The target is an acylphosphatase from Archaea, a small enzyme that hydrolyses acyl phosphates, and the binder is a nanobody of 118 residues. Every statement here about binding comes from a computed assessment of a modelled interface; neither structures nor outcomes are measured.

Target sequence: MQIRAIAIVHGKVQGVGFRAATRALALDLGVKGYVENLSDGTVRVVAEAEEDIMENFLKCIEARELFGKNIVSKMDVTRENATGEFNDFSILR

Starting nanobody: QVQLVESGGGLVQAGGSLRLSCAASGSTFSSLPIGWYRQAPGKQRDFLAVIFRKGLELYADSVKGRFTISRDNAKNTAYLQMNSLKVEDTAVYYCAAIDLTPPLKTYWGQGTQVTVSS

This is the structural model for those sequences.
Amino acid sequence: MQIRAIAIVHGKVQGVGFRAATRALALDLGVKGYVENLSDGTVRVVAEAEEDIMENFLKCIEARELFGKNIVSKMDVTRENATGEFNDFSILR
Amino acid sequence: QVQLVESGGGLVQAGGSLRLSCAASGSTFSSLPIGWYRQAPGKQRDFLAVIFRKGLELYADSVKGRFTISRDNAKNTAYLQMNSLKVEDTAVYYCAAIDLTPPLKTYWGQGTQVTVSS
């Protein structure tokens, strides 16, 4: 079942390659949506995928192994029904 | 299951170069992101670089421009080319393969020592 997740990602997540890593992970896993920096220093990730793939994707963007340390301090995730509107995974800003 | 063995470490003078290799045995090397990490004495393990299945490369700021990650899927091997080495690059270097399918698994090598002398 396709779901949508909206994650607000907190931490030292701007200016460190986080958006590029998120897009690379999304492309590898087949996740569609976008990632963008917000003016308050957080990053918004909007993603659509099957539920199991979504769980893996969210764990991967927090994954300490990619960065060797915790750059993500928390994620606030809201889940919704997918709309199917995305065809790729983009970096908006 | 994936098993990883690092090689190519050693003693090098500052300003010099080394190429580390990460040889994989077992299953599907070409389908996994491969990363390089290091741990200096008394410090936490640091991320250096990762190369994704489709070829995107990411680097830590501390090594960008000096280190280059690559992979050769025909040889089941990833590489870290390290140029312009500094004394602070002295560490044990590890490679890791990351299986992104459920459940998430990370396979670590045992490490290779790099020592940079002034």

The site spans two helical stretches of the target, Ala20 to Leu29 and Asn56 to Cys60, and loop residues including Glu65, Leu66, Phe67 and Gly68. Numbering is sequential along each chain and follows no antibody scheme. All mutations are in the nanobody, and each variant is compared with the parent, the best design up to that point.

How does the starting nanobody respond to Phe52Leu + Leu58Phe + Leu104Met?

Prediction: It is inferior by the score. In the parent, CDR2's Phe52 rests on the target's Ala24, Leu25 and Leu66, Leu58 on its Ala21, and CDR3's Leu104 on its Cys60. All three replacements are hydrophobic, yet the variant has no reliable pose, so the cause cannot be traced.

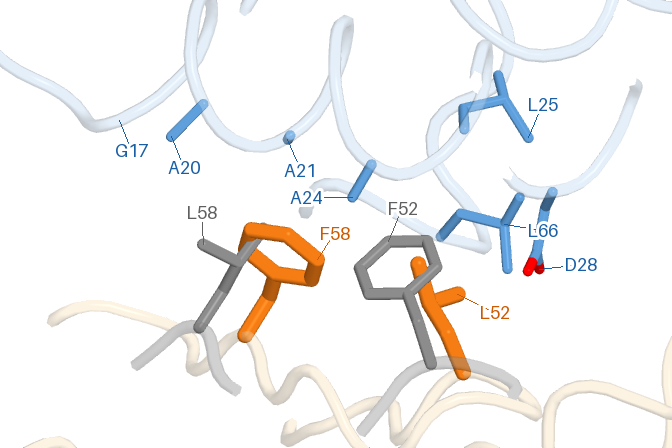
Phe52Leu and Leu58Phe near target Ala21, Ala24, Leu25 and Leu66, with old side chains gray, new ones orange and target residues blue. Throughout, dashed lines are the polar contacts of just the one model drawn; a bond that most other predictions lack is treated as absent in the text.

What does Pro33His do in CDR1?

Prediction: The variant is predicted to bind worse. Pro33 only grazes the target's Asp28. With the larger, polar histidine, the complex cannot be modelled with confidence, leaving no contacts to explain the loss.

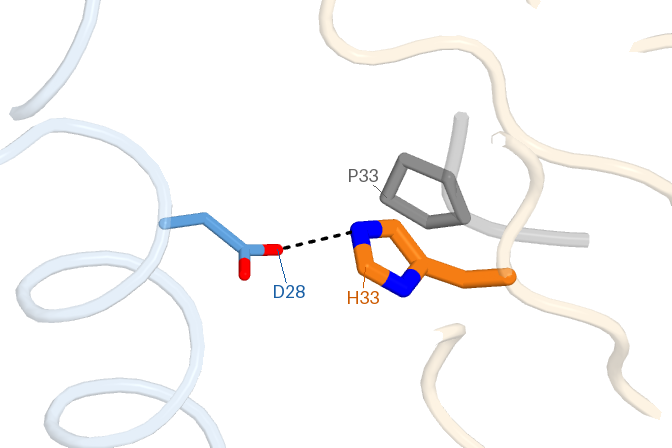
Pro33His beside target Asp28.

What follows from Pro33Ile + Leu100Ile + Thr101Leu + Pro102Gly?

Prediction: This variant is far superior by the score and becomes the parent. Ile33 reaches the target's Leu66. In CDR3, Ile100 keeps leucine's contacts with target Leu25 and Leu29 and its backbone hydrogen bond to Asn56, while adding Asp28 and Cys60. Leu101 and Gly102 touch the target only lightly. The binder's Phe52 also gains target Ala21 and Asp28, and its Phe47 gains Gly68. Broader nonpolar packing is a plausible cause, though no one mutation can take the credit.

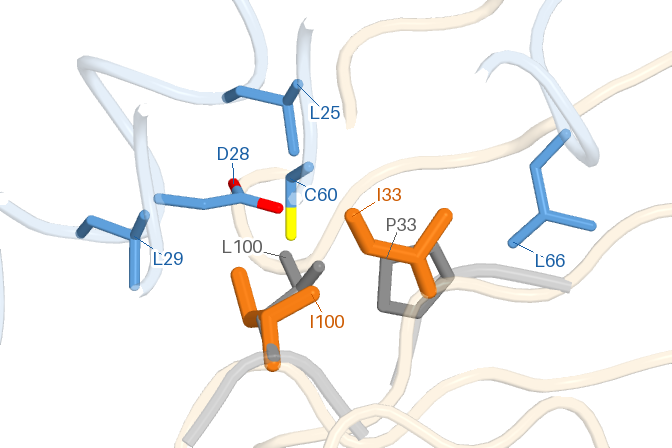
Leu100Ile and Pro33Ile with target Leu25, Asp28, Leu29, Cys60 and Leu66.

How does Ala96Ile, at the base of CDR3, compare?

Prediction: It is predicted to be neutral, and the parent stays. Alanine makes no consistent contact, whereas isoleucine lies against the target's Glu65, and framework Tyr37 gains a hydrogen bond to the backbone of target Gly68. Additional contacts need not improve a design.

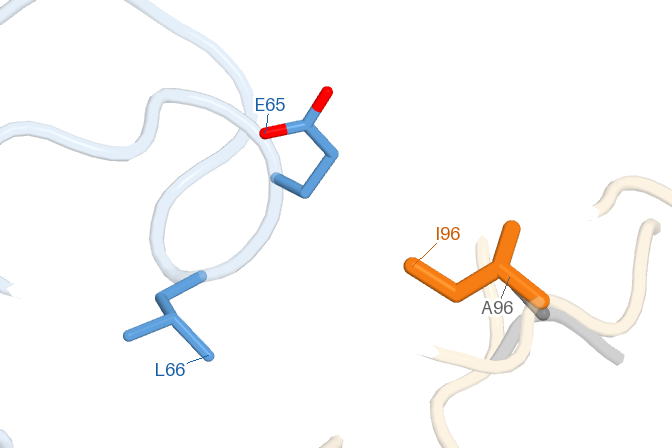
Ala96Ile near target Glu65 and Leu66.

What is the effect of adding a hydroxyl with Phe52Tyr?

Prediction: The variant is a much poorer predicted binder. Phe52 sits among the target's Ala21, Ala24, Leu25, Asp28 and Phe67. Tyrosine keeps the first four but loses Phe67, and the binder's Phe47 leaves target Gly68. The hydroxyl gains no hydrogen bond, suggesting that this largely nonpolar patch accommodates it badly.

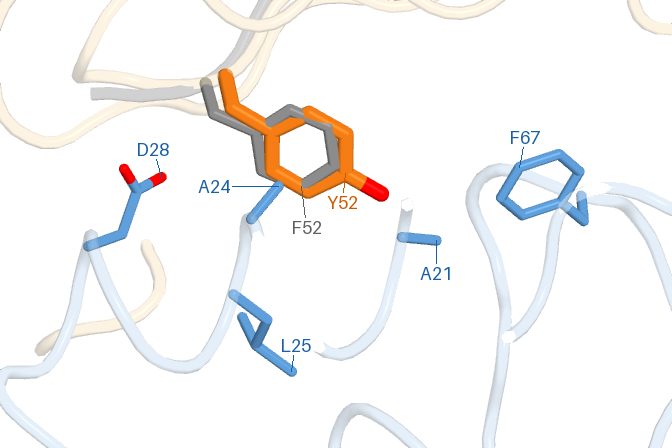
Phe52Tyr among target Ala21, Ala24, Leu25, Asp28 and Phe67.

How does Leu104Asn fare in CDR3?

Prediction: It is predicted to be strongly deleterious. Leucine covers the target's Lys59 and Cys60, while asparagine retains only Lys59. The pose shifts, with the binder's Lys54 losing target Leu27 and its Trp108 meeting Glu65. The short amide may fit this spot too poorly to hold the nanobody in position.

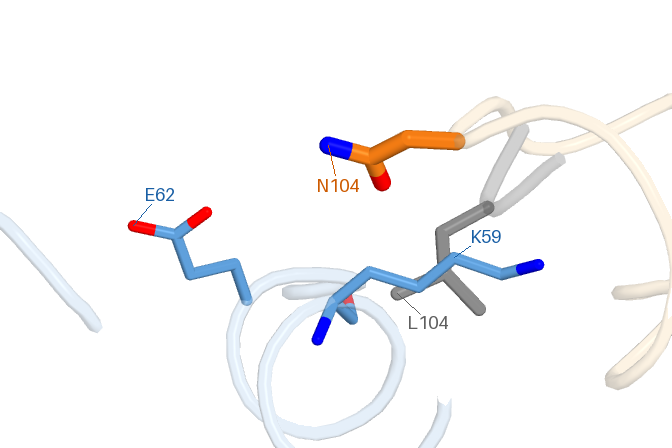
Leu104Asn near target Lys59 and Glu62, with the old binder laid onto the new pose.

What happens with Val50Asp + Ile100Thr + Leu104Tyr?

Prediction: The variant is predicted to bind far worse. Thr100 keeps the backbone hydrogen bond to the target's Asn56 but gives up isoleucine's packing on Leu25, Asp28, Leu29 and Cys60. Asp50, in CDR2, puts a charge at the fringe of target Leu66. Tyr104 adds target Ala63 to leucine's contacts. Lost packing at position 100 is a likely contributor, although it is not tested alone.

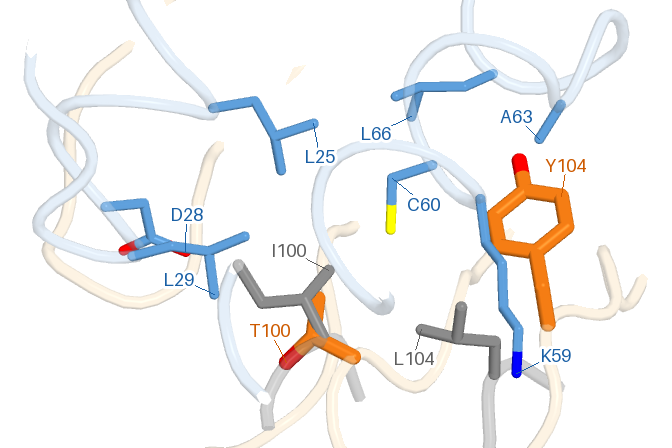
Ile100Thr and Leu104Tyr with target Leu25, Leu29, Lys59, Cys60 and Ala63.

Where does Arg53Ile, in CDR2, leave the design?

Prediction: The variant is a better predicted binder and is carried forward. Arginine's side-chain hydrogen bond to the backbone of the target's Asp28 disappears, but isoleucine still packs on Asp28 and bonds to it through its own backbone. The binder's Leu104 also picks up target Ala63. A compact, branched side chain may supply this packing at less cost than a long, flexible one.

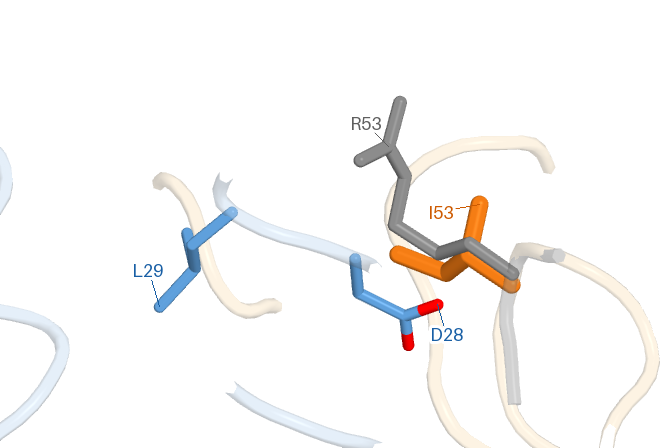
Arg53Ile beside target Asp28 and Leu29.

What comes of Ile33Val + Lys54Arg + Leu56Asp?

Prediction: The combination is predicted to be beneficial, making this the new parent. Each replacement keeps its predecessor's partners on the target: Val33 meets Leu66, Asp56 meets Ala24, and Arg54 lies on Leu27 and Asp28 with a backbone hydrogen bond to the latter. The binder's Leu104 loses target Ala63. These contacts do not account for the gain.

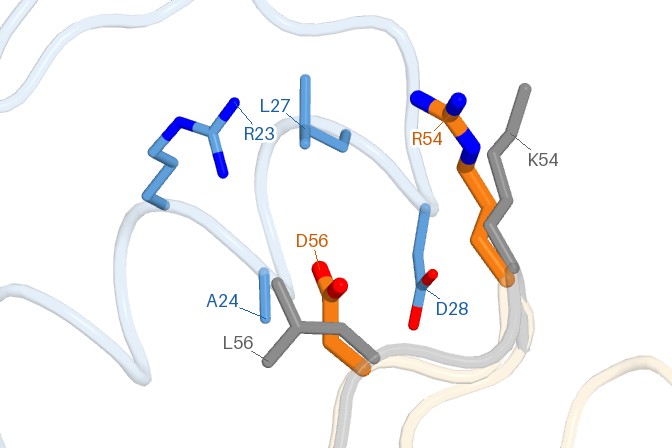
Lys54Arg and Leu56Asp near target Arg23, Ala24, Leu27 and Asp28.

How does Ile53Leu + Asp56Gly + Gly102Arg compare?

Prediction: It is level with the parent by the score and is not adopted. Leu53 engages the target's Asp28 as isoleucine does, Gly56 gives up target Ala24, and Arg102 finds no lasting partner. Within CDR3, Leu101 gains a backbone hydrogen bond to target Asn56, and Pro103 meets Asn56 and Lys59 as Leu104 lets go of Lys59. Gains and losses may cancel.

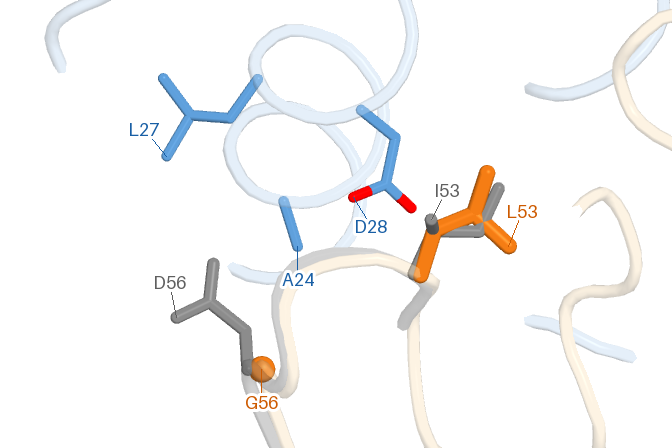
Ile53Leu and Asp56Gly near target Ala24, Leu27 and Asp28.

What does Ile98Leu do in CDR3?

Prediction: The variant is predicted to bind about as well as the parent, which is retained. Both isomers rest on the target's Leu66, and although framework Tyr37 loses its hydrogen bond to that residue's backbone, either aliphatic shape appears to serve.

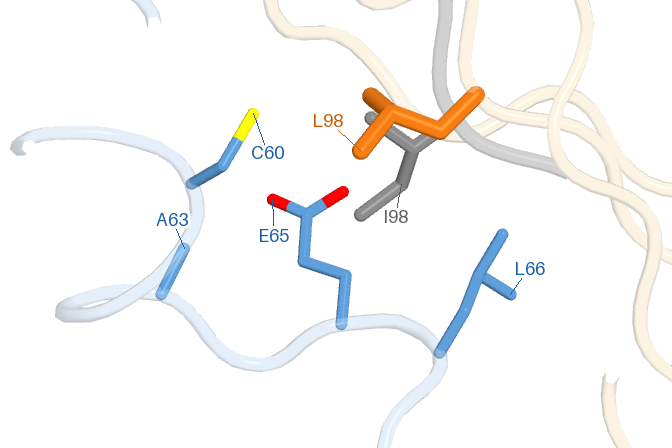
Ile98Leu near target Cys60, Ala63, Glu65 and Leu66.

What is the result of Ile53Thr + Arg54Lys + Ile100Phe?

Prediction: This variant is far inferior by the score. Thr53 adds a hydrogen bond to the target's Asp28, but Lys54 lacks arginine's packing on Leu27 and Asp28. Phe100 trades target Asp28 and Leu29 for Leu66 and a backbone hydrogen bond to Asn56, and the binder's Phe52 loses target Ala21. The new hydrogen bonds apparently cannot make up for looser packing along the helix.

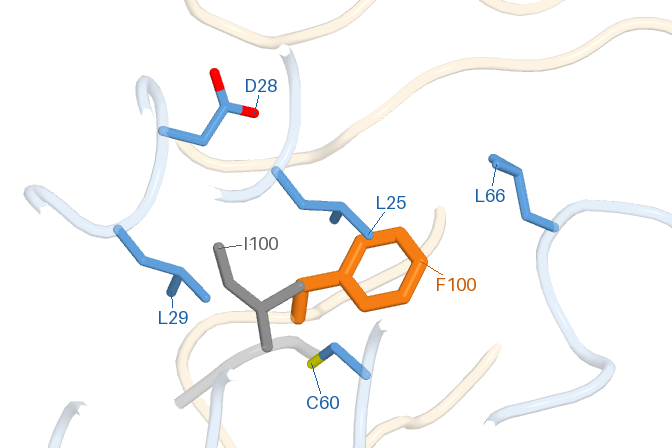
Ile100Phe among target Leu25, Asp28, Leu29, Cys60 and Leu66.

How does the parent respond to Ile34Trp + Ile53Arg + Arg54Phe?

Prediction: The variant is predicted to bind worse. In CDR1, Trp34 loses isoleucine's faint contact with the target's Leu66. Arg53 restores its hydrogen bond to the backbone of target Asp28, and Phe54 preserves arginine's contacts with Leu27 and Asp28. The contacts say little about the decline, though it agrees with the earlier preference for isoleucine at 53.

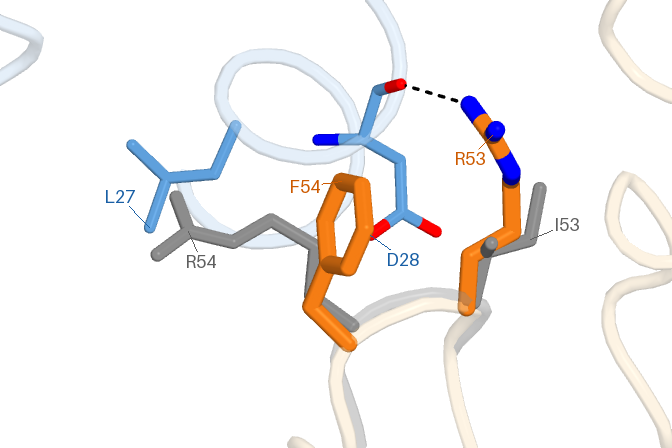
Arg54Phe and Ile53Arg beside target Leu27 and Asp28.

What follows from Arg54Val + Leu58Phe + Ile98Leu + Leu104Val?

Prediction: The set is predicted to be highly deleterious, and its pose is uncertain. In the parent these positions cover the target's Leu27 and Asp28, Ala20 and Ala21, Leu66, and Lys59, respectively. Ile98Leu is neutral alone, so suspicion falls on the other three or on the combination.

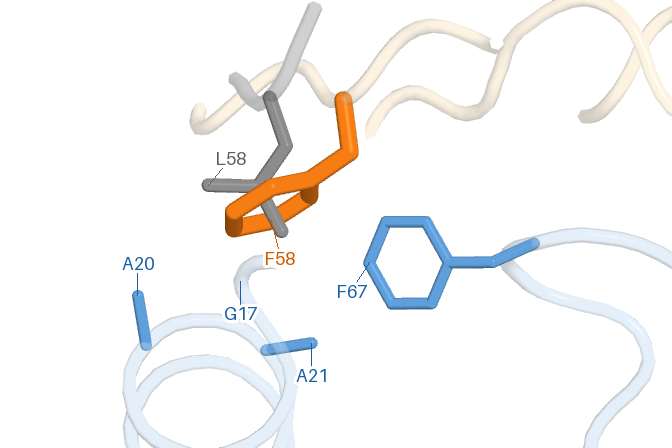
Leu58Phe near target Gly17, Ala20, Ala21 and Phe67.

How does Phe52Tyr + Arg54Leu + Leu58Phe + Leu104Ala fare?

Prediction: It is a poorer predicted binder. Tyr52 loses the target's Ala21 and Phe67 while gaining Asp28. Leu54 and Ala104 keep the existing partners, and Phe58 adds target Ala24 to Ala20 and Ala21. Framework Tyr37 loses its hydrogen bond to the backbone of target Leu66. Phe52Tyr is a reasonable suspect, given its effect alone.

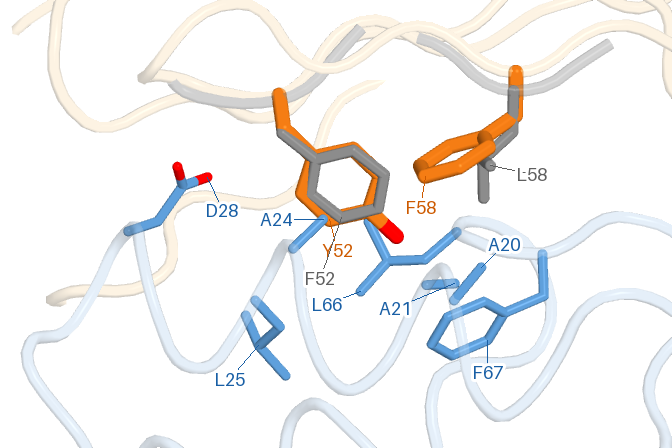
Phe52Tyr and Leu58Phe with target Ala20, Ala21, Ala24, Leu25 and Phe67.

What happens with Arg54Pro + Leu104Ile + Thr106Ser?

Prediction: The variant is predicted to bind much worse, and no dependable pose emerges. In the parent, Arg54's backbone bonds to the target's Asp28, Leu104 rests on target Lys59, and Thr106 brushes Glu65. Proline has no amide hydrogen and constrains the backbone, so it could disrupt CDR2's hold on Asp28, but this is conjecture.

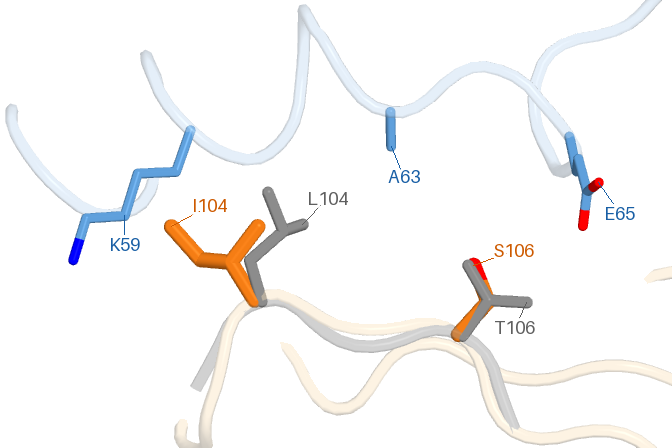
Leu104Ile and Thr106Ser near target Lys59, Ala63 and Glu65, with the variant laid onto the earlier design's pose.

What comes of Gly35Asn + Leu58Val + Leu104Ser + Thr106Ile?

Prediction: By the score, the variant is inferior. Val58 still meets the target's Ala20 and Ala21, and Ser104 its Lys59. Asn35 in CDR1 and Ile106 in CDR3 remain marginal to target Leu66 and Glu65. Smaller side chains at 58 and 104 may fit less snugly, but the unchanged partners leave the loss unexplained.

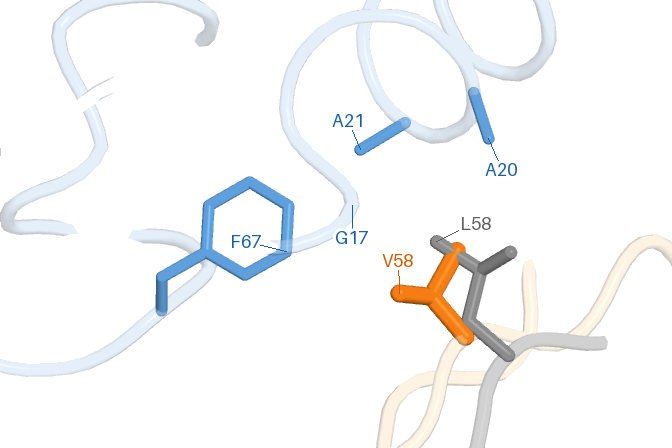
Leu58Val near target Gly17, Ala20, Ala21 and Phe67.

What is the effect of Leu104Gln?

Prediction: It is predicted to be neutral, so leucine stays. Glutamine lies against the target's Lys59 just as leucine does, so a polar group is tolerable here. Its extra methylene may explain why it fares differently from asparagine, although that mutation is made in an earlier parent, whose Leu104 also reaches target Cys60.

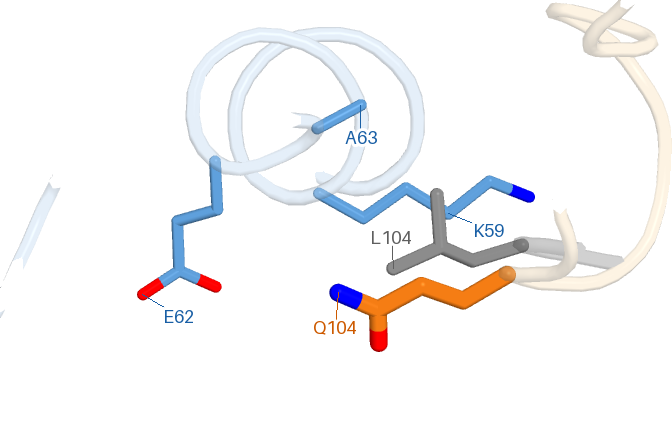
Leu104Gln near target Lys59, Glu62 and Ala63.

How does Val33Ile + Asp56Glu + Ala96Val + Ile100Leu compare?

Prediction: The variant is predicted to bind worse. Ile33 and Glu56 keep the target's Leu66 and Ala24, respectively, and Val96 turns a slight touch of Leu66 into packing. Leu100 holds target Leu25, Asp28 and Leu29 but misses Cys60, as it does in the starting nanobody. Isoleucine's shape may bridge the two helices better, though the other mutations could contribute.

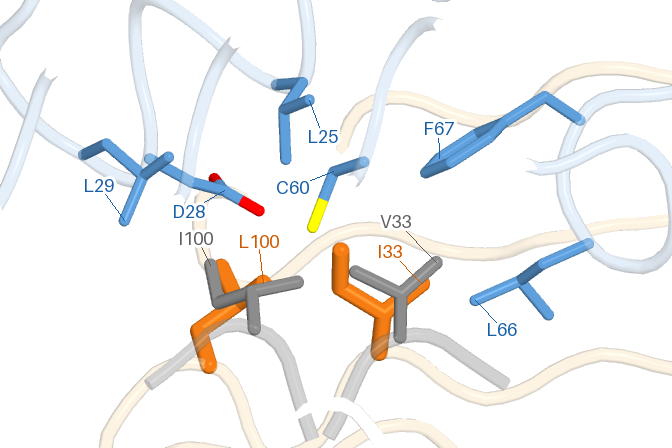
Ile100Leu and Val33Ile with target Leu25, Leu29, Cys60 and Leu66.

The best design overall is the parent produced by Ile33Val + Lys54Arg + Leu56Asp. It differs from the start by Pro33Val + Arg53Ile + Lys54Arg + Leu56Asp + Leu100Ile + Thr101Leu + Pro102Gly, is predicted to bind far better, and has a confidently modelled interface.

Final nanobody: QVQLVESGGGLVQAGGSLRLSCAASGSTFSSLVIGWYRQAPGKQRDFLAVIFIRGDELYADSVKGRFTISRDNAKNTAYLQMNSLKVEDTAVYYCAAIDILGPLKTYWGQGTQVTVSS

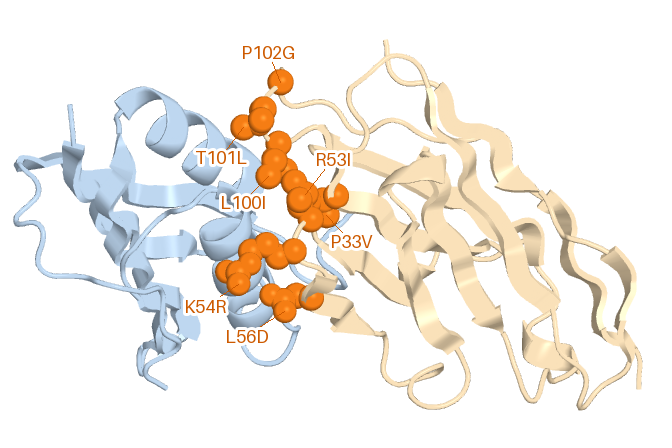
The final complex, with the target pale blue, the binder pale orange and side chains that differ from the start as orange spheres.

For this target, the predictions favor close nonpolar packing along the helices. The binder's position 52 wants phenylalanine against target Ala21, Ala24, Leu25 and Phe67. Position 100 appears best served by isoleucine, spanning target Leu25, Leu29 and Cys60, though it is only ever changed alongside other residues. Around target Leu27 and Asp28, the favored arrangement is an aliphatic residue at 53 and arginine at 54, both hydrogen bonding through their backbones. Leu58 covers target Ala20 and Ala21, and every variant replacing it scores lower, always with other mutations present.

The target's Leu66 is met by aliphatic side chains, valine at 33 and isoleucine or leucine at 98, while framework Tyr37, Phe47 and Trp108 hold the surrounding loop. Position 104 accepts leucine or glutamine against target Lys59.

The predictions argue against tyrosine at 52, asparagine at 104, histidine at 33 and a return to arginine at 53. Less certainly, they also disfavor threonine or phenylalanine at 100 and proline at 54, and they give no reason to trade packing on the helices for extra hydrogen bonds.